# Side-chain replacements in a minibinder against an HDOD domain protein

The target is an HDOD domain-containing protein from candidate-phylum bacteria, and the sequence used may represent only one of its domains. The site is a set of strands and adjoining loops, mostly near the C-terminus.

Target sequence: MNKQEMKFWARMFENTPNMPPELMQGWIDNPKALKKILSGLVPTETHLTSLTSLSVASNIANPYDFFKTSEGLSTSLGFDLNLLSQATRGRVLLKTIIGYADLVQVASDAEVGSELPEDYVFEDVDTYLAHLATLIRGQLDGKSGVLLNNANANIFYVRVNGEVFVVSIRWSIRENMWQCRMSHLNTGVWGVGNRVFSATAA

Starting binder, 85 residues: SIIKPLPSDDGKTVKLPRDKNGKYMIQDADTGKYVYLTPKQVAAIAALPGVVLVVDKNGILVARPKDPNKKISQDILDKIGEAVK

Co-folded model of the target and the binder:
């Protein structure tokens, strides 16, 4: 331990509050909880929580028809013209492990992408739409689930004809439906509490 | 180019949150993303007839009608969008 480190620990010792012996023993017995508290001394440079794995088992008869005919959702013009128009398959029967993380800071799409796994972009429109349909179908009434239903965005990055687009899915309390929207990469920023999805879990 | 402000769930306010550097932002209803506002744009919203800027219980700046029980009309939403264009 160097001189600076010794001075730091001396200051920590000097500034530790008096506490009852049973409380002190609680911290001794729960070092991970103590570590969590002490981690607050170091500023975070990350914008995302740790990635959570999610298994999505899709059996969607026609992804295009799901988004065109379902009552619990609406799609924007951009979603229709840039993404939905590219759907070509009938039944999609596929199980994939994807990931998600939540924003703890305001972040651009570039900042989000830099903190996700290398293969975070959904590369196949038909399977992406099938997985999105599976998630929405499980929450058509806006109930709690993997998709946030609190007006925060659920964010996906999808490659269409070589270009990466951003798909945002939000529950509208006012309209009582899911809103599926699309934007170009790196326009604006995302807020705290939004959820981003990755095509891969690791 | 024209922002469509996203009203609150009760329809009464438009939130103007700040990032960690204190810069105000407004949420676009079409994308769900936030766009940064200049101080002049915030002032332009404050100057709109029938609109007040107040700080809510959570410390967040909000635009609302002078009557706090009134929902923001579409006319006011359009004027906010024009002011931050």
């Amino acid at each position: 331990m160097n001189k600076q480190e010794m001075k730091f620990w001396a200051r920590m010792f000097e500034n530790t509050p008096n506490m009852p012996p049973e409380l002190m023993q609680g911290w001794i017995d729960n070092p991970k909880a103590l570590k969590k508290i002490l981690s607050g001394l170091v500023p975070t440079e990350t914008h995302l929580t740790s990635l959570t794995s999610l298994s999505v088992a899709s059996n969607i008869a026609n992804p295009y028809d799901f988004f065109k005919t379902s009552e619990g959702l609406s799609t924007s013009l951009g979603f229709d013209l840039n993404l939905l128009s590219q759907a070509t398959r009938g039944r999609v029967l596929l199980k994939t492990i994807i990931g998600y993380a939540d924003l703890v800071q305001v972040a651009s799409d570039a900042e989000v992408g830099s903190e996700l796994p290398e293969d975070y972009v959904f590369e196949d429109v038909d399977t992406y739409l099938a997985h999105l349909a599976t998630l929405i179908r499980g929450q058509l009434d806006g109930k709690s689930g993997v998709l946030l239903n609190n007006a925060n965005a659920n964010i996906f990055y999808v490659r269409v004809n070589g270009e990466v687009f951003v798909v945002s899915i939000r529950w509208s309390i006012r309209e009582n439906m899911w809103q599926c929207r699309m934007s170009h990469l790196n326009t604006g920023v995302w807020g705290v509490g939004n959820r981003v999805f990755s095509a891969t879990a690791a | 180019s024209i922002i469509k402000p996203l009203p609150s769930d009760d329809g009464k306010t438009v939130k103007l949150p700040r990032d960690k550097n204190g810069k105000y932002m407004i949420q676009d209803a079409d994308t769900g993303k936030y766009v940064y506002l200049t101080p002049k744009q915030v002032a332009a919203i404050a100057a709109l007839p029938g609109v007040v800027l107040v700080v809510d219980k959570n410390g967040i700046l909000v635009a609302r009608p002078k009557d706090p029980n009134k929902k923001i009309s579409q006319d006011i939403l359009d004027k906010i969008g024009e002011a931050v264009k």

All structures and binding outcomes described here were predicted computationally, not measured.

In the starting model, the binder's second strand ran alongside target residues T187 to G191, while the loop preceding that strand met target S168, R181 and S183. Each mutant was built from, and compared with, the best design up to that point, called the parent sequence. All replacements were in the binder.

## 1. D9E, D19M and Y36V

Binder loop residues D9 and D19 respectively packed against target I173 and grazed target V106. Y36, in the second strand, rested on target V189.

Predicted affinity fell, and the parent sequence was kept. The mutant could not be placed confidently on the target. Valine may have been too short to replace the tyrosine ring, but the three replacements could not be judged separately.

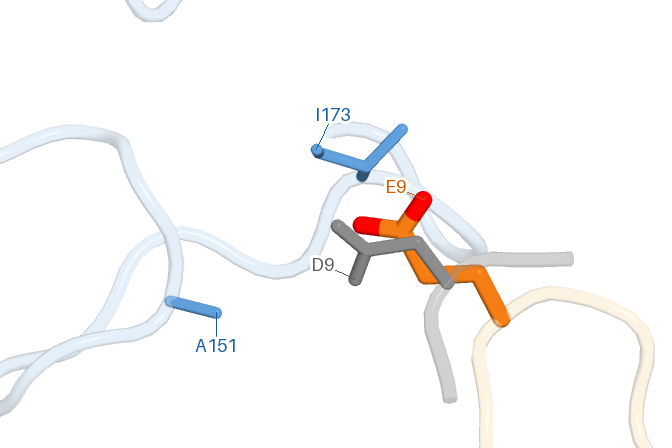
D9E near target A151 and I173, with the old side chain in gray, the new one in orange and target residues in blue. Dashes in these pictures mark polar contacts in a single prediction; only those that persist from model to model count as bonds in the text.

## 2. Y34R

Binder Y34, in the second strand, formed a backbone-to-backbone hydrogen bond with target V189 and packed against G191.

Arginine was computed to be unfavorable and was discarded. No reliable binding geometry emerged. Glycine leaves the backbone exposed, and a flat ring probably covered it better than a flexible, charged chain could.

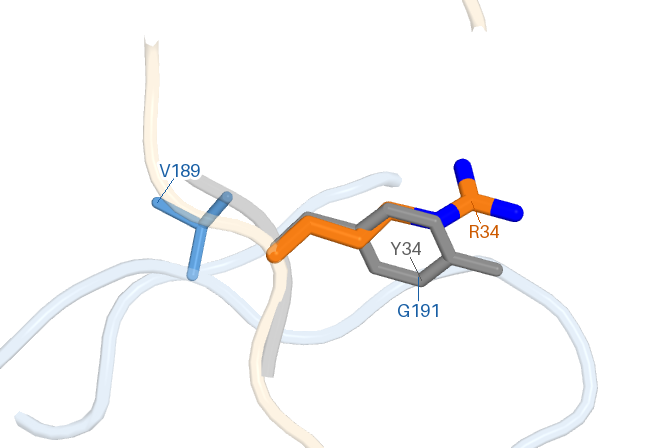
Y34R with target V189 and G191.

## 3. L6F, K33L and Y34F

Binder loop residue L6 brushed target R170, and Y34 lay on G191. Strand residue K33 formed a salt bridge with target D109, hydrogen-bonded to S183, T187 and the backbones of H184 and T187, and packed against T187, G188 and W190.

The combination lowered predicted affinity and was dropped. Its position on the target was uncertain. Leucine cannot supply lysine's charge or side-chain hydrogen bonds, making K33L a plausible cause, although it was not isolated.

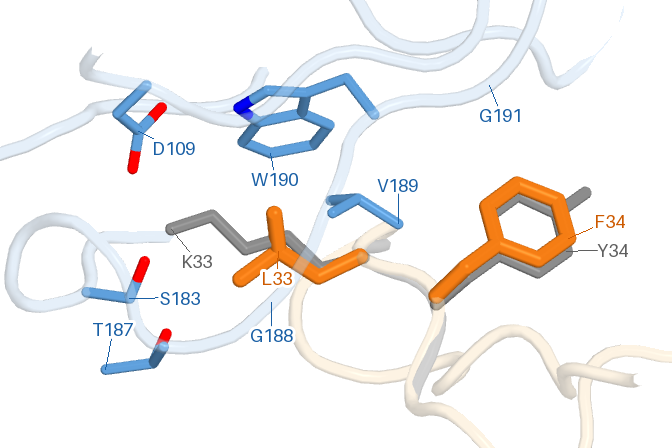
K33L and Y34F with target D109, S183 and T187 to G191.

## 4. D30E

Binder loop residue D30 hydrogen-bonded through its backbone to target R181.

Predicted affinity was essentially unchanged, so aspartate stayed. E30 only grazed R181, suggesting that the original bond contributed little.

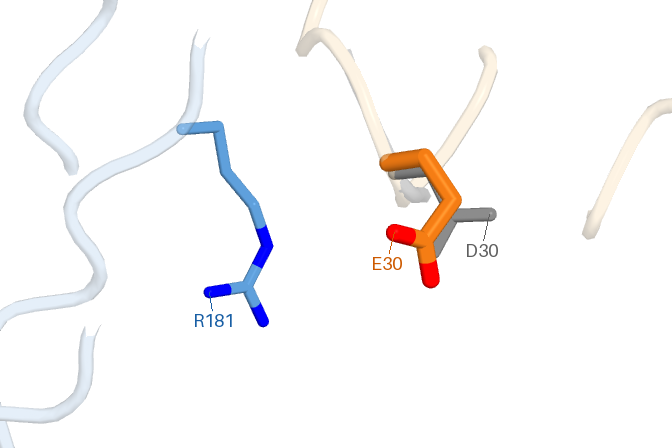
D30E beside target R181.

## 5. S8K, D19P and G32N

In the binder's loops, S8 had no persistent target contact and D19 lightly touched target V106. G32, in the second strand, just reached target R170 and W190.

This mutant was computed to be unfavorable and was set aside. With no dependable model of the complex, the contacts offered no explanation.

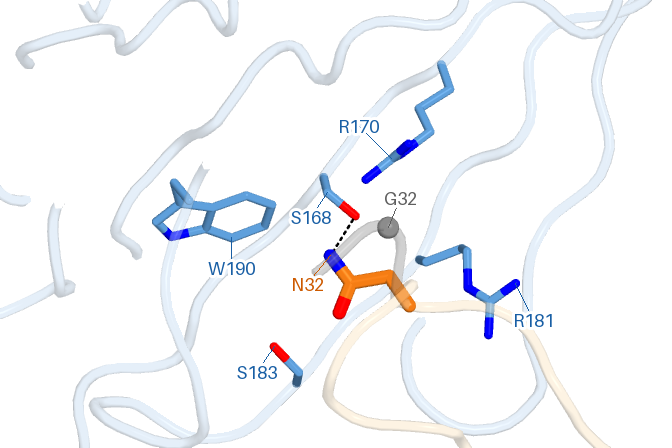
G32N among target S168, R170, R181, S183 and W190.

## 6. G32D

Binder G32, lacking a side chain, made only glancing contact with target R170 and W190.

Predicted affinity rose sharply, and this mutant became the parent sequence. D32 formed a salt bridge with R170, hydrogen-bonded to target S168 and packed against both. Binder T31 lost its backbone hydrogen bond to S168. The short carboxylate apparently filled a vacant polar site, complementing both the arginine's charge and the serine's hydroxyl.

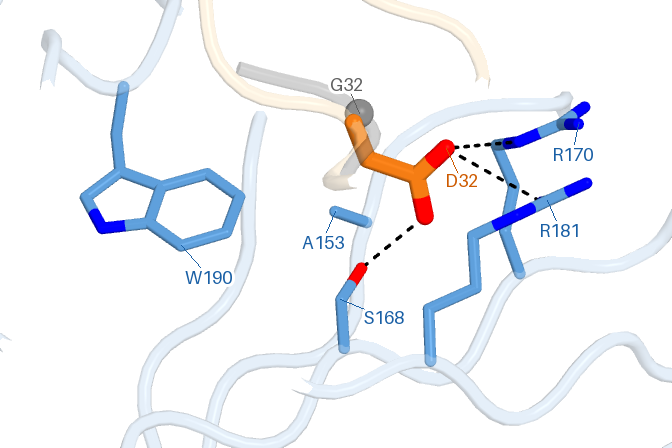
G32D among target A153, S168, R170, R181 and W190.

## 7. D32E

This replacement lengthened binder D32, the partner of target S168 and R170, by a methylene group.

Predicted affinity fell steeply, and aspartate was retained. E32 kept the S168 hydrogen bond and formed salt bridges with both R170 and target R181, but binder K33 lost its packing on target T187 and its bond to that residue's backbone. The longer acid may have shifted the strand, though the contacts did not clearly account for so large a loss.

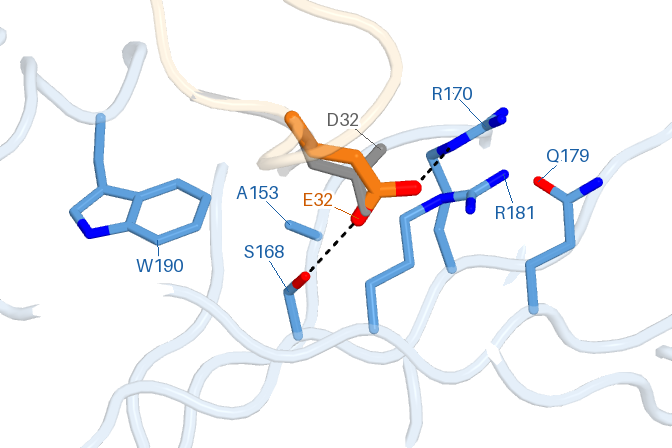
D32E among target A153, S168, R170, Q179, R181 and W190.

## 8. Y34A

Binder Y34 still paired with the backbone of target V189 and covered G191.

Alanine was computed to be strongly unfavorable and was not adopted. The backbone bond survived, and binder T31 regained its bond to target S168, but the packing on G191 disappeared. Together with Y34R, this suggested that the ring itself mattered.

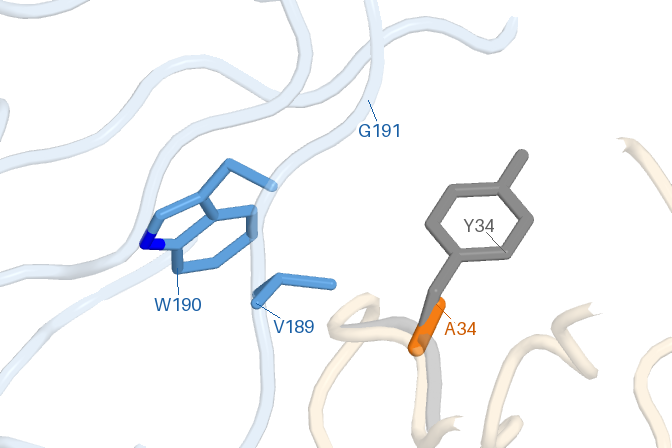
Y34A with target V189, W190 and G191.

## 9. A29Y

Binder loop residue A29 made a backbone hydrogen bond to target R181.

The replacement was computed to be about neutral, and the parent sequence stood. Y29 kept that bond and added packing and side-chain hydrogen bonding to R181. Such surface contacts may only have repaid the cost of displacing water.

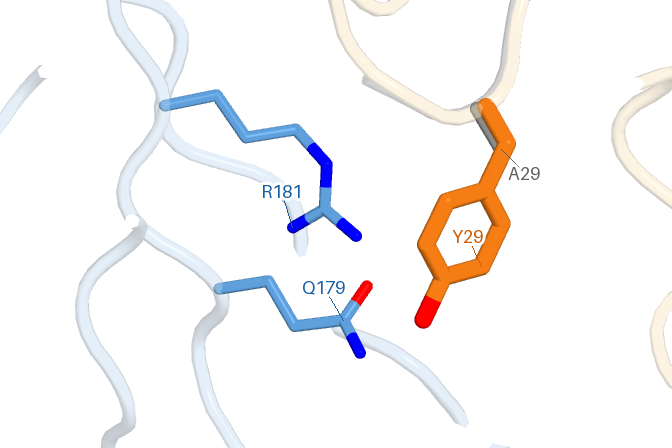
A29Y with target Q179 and R181.

## 10. D32M

Methionine replaced binder D32, which hydrogen-bonded to target S168 and paired with R170.

Predicted affinity fell, so D32 remained. M32 packed against target A153, S168, I169, R170, Q179 and R181 but made neither polar interaction. Elsewhere in the binder, D9 gained a salt bridge to R170, T31 recovered its S168 bond and A29 lost its R181 bond. Broad packing seemed a poor substitute for a well-placed charge.

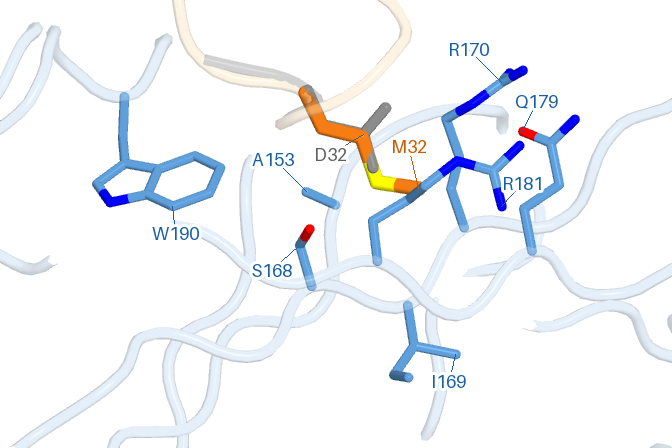
D32M among target A153, S168, I169, R170, Q179, R181 and W190.

## 11. K20R

Binder loop residue K20 formed a salt bridge with target E45 and a hydrogen bond with Q105.

Predicted affinity hardly moved, and lysine was kept. R20 preserved both interactions and added packing on Q105, so either long, positive side chain appeared to serve.

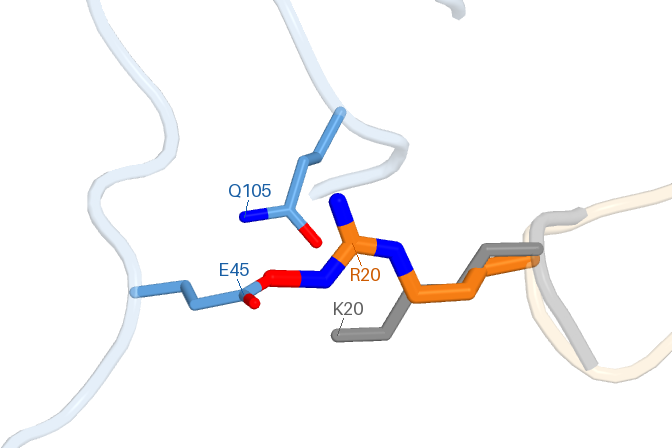
K20R with target E45 and Q105.

## 12. K33V

Binder K33 lay along target G188 and W190 and made polar contacts with D109, S183, H184 and T187.

Valine was computed to be unfavorable and was rejected. It still packed on G188 and W190 but lost the salt bridge and hydrogen bonds. This position probably needed lysine's reach and charged tip as well as its hydrocarbon stem.

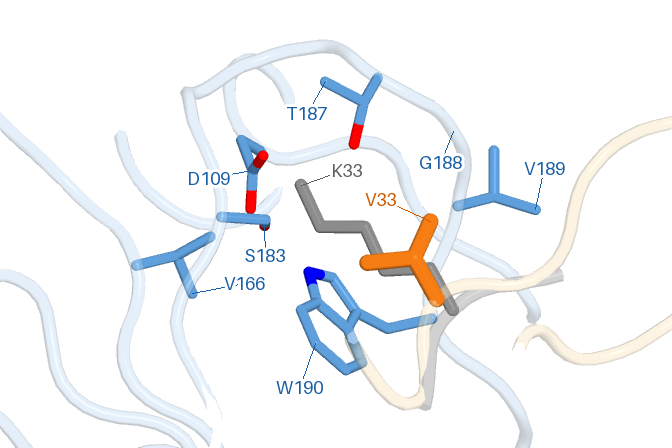
K33V among target D109, V166, S183 and T187 to W190.

## 13. L6M, A29Y and D30N

These replacements all lay in binder loops. L6 now packed against target R170, A29 bonded through its backbone to R181, and D30 skimmed R181 and M182.

Predicted affinity rose, and all three entered the parent sequence. M6 and N30 made the same contacts as their predecessors. Y29 kept the backbone bond, packed on R181 and hydrogen-bonded to target E175, Q179 and R181. This wider network may have helped, but A29Y alone had been neutral, so the gain could be credited only to the combination.

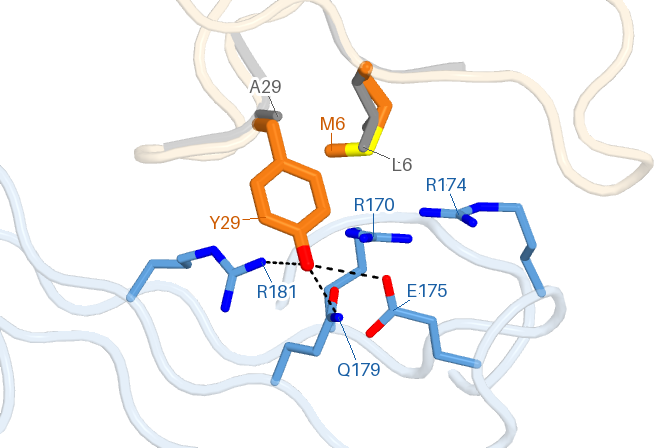
A29Y and L6M with target R170, R174, E175, Q179 and R181.

## 14. D9E

Binder loop residue D9, which packed against target I173, was this time replaced alone.

The computed effect was negligible, and D9 was retained. E9 packed on target A151 and I173, formed a salt bridge with R170 and hydrogen-bonded to the I173 backbone. Binder P7, however, lost its packing on target R174, which perhaps offset these gains.

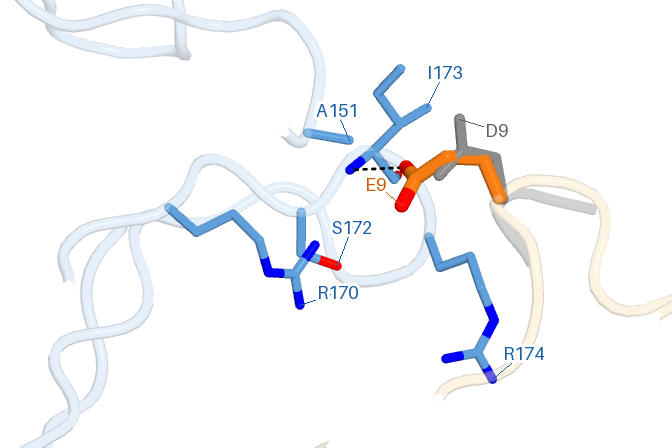
D9E with target A151, R170, S172, I173 and R174.

## 15. S8Q, Y29Q and K33Y

Binder S8 lightly touched target R174, and Y29 bonded to E175, Q179 and R181. K33 held target D109, S183 and H184 while lying against G188 and W190.

Predicted affinity dropped sharply, and the parent sequence was kept. No trustworthy complex was obtained. Losing lysine was a likely contributor, given K33V, but the other replacements could have shared the blame.

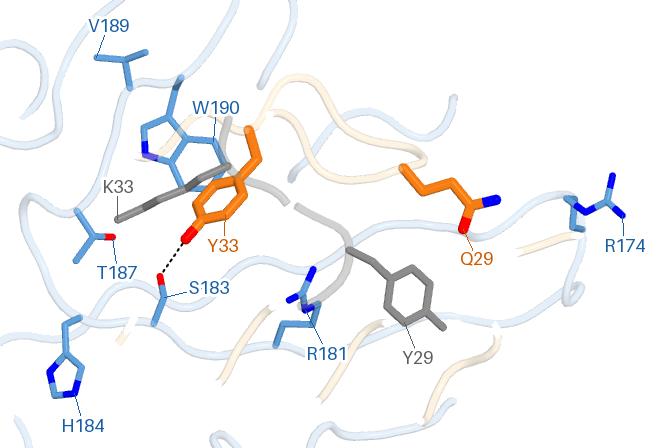
K33Y and Y29Q with target R174, R181, S183, H184, T187, V189 and W190.

## The resulting design

The best design was mutant 13, carrying L6M, A29Y, D30N and G32D. Its interface was modelled with confidence, and its predicted affinity was far above that of the starting binder.

Final sequence: SIIKPMPSDDGKTVKLPRDKNGKYMIQDYNTDKYVYLTPKQVAAIAALPGVVLVVDKNGILVARPKDPNKKISQDILDKIGEAVK

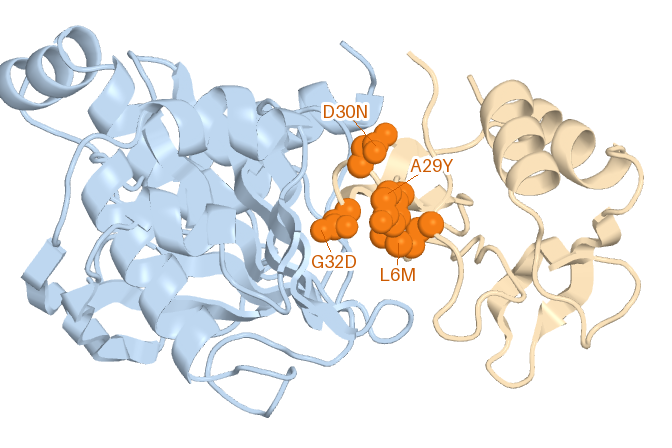
The final complex, with the target in pale blue, the binder in pale orange and side chains that differ from the start as orange spheres.

## What the target wants from a binder

The predictions favored an interface centered on binder strand positions 32 to 34. Position 32 suited aspartate, a short acid facing target S168 and R170. Position 33 suited lysine, stretching past target W190 to D109, S183 and H184. Position 34 suited tyrosine, with its ring on target G191 and its backbone paired with V189.

The periphery appeared more tolerant. Lysine or arginine served at binder position 20, opposite target E45, and either acid served at position 9. Binder M6, Y29 and N30 were favored as a set, around target R170 and R181. Binder M25 and Y36 packed on target V106 and V189, respectively, but were never varied alone.

The models argued against a longer or hydrophobic side chain at binder position 32, losing the lysine at 33 and removing the ring at 34. Added contacts did not by themselves raise predicted affinity; the length and chemistry of these central side chains appeared to matter more.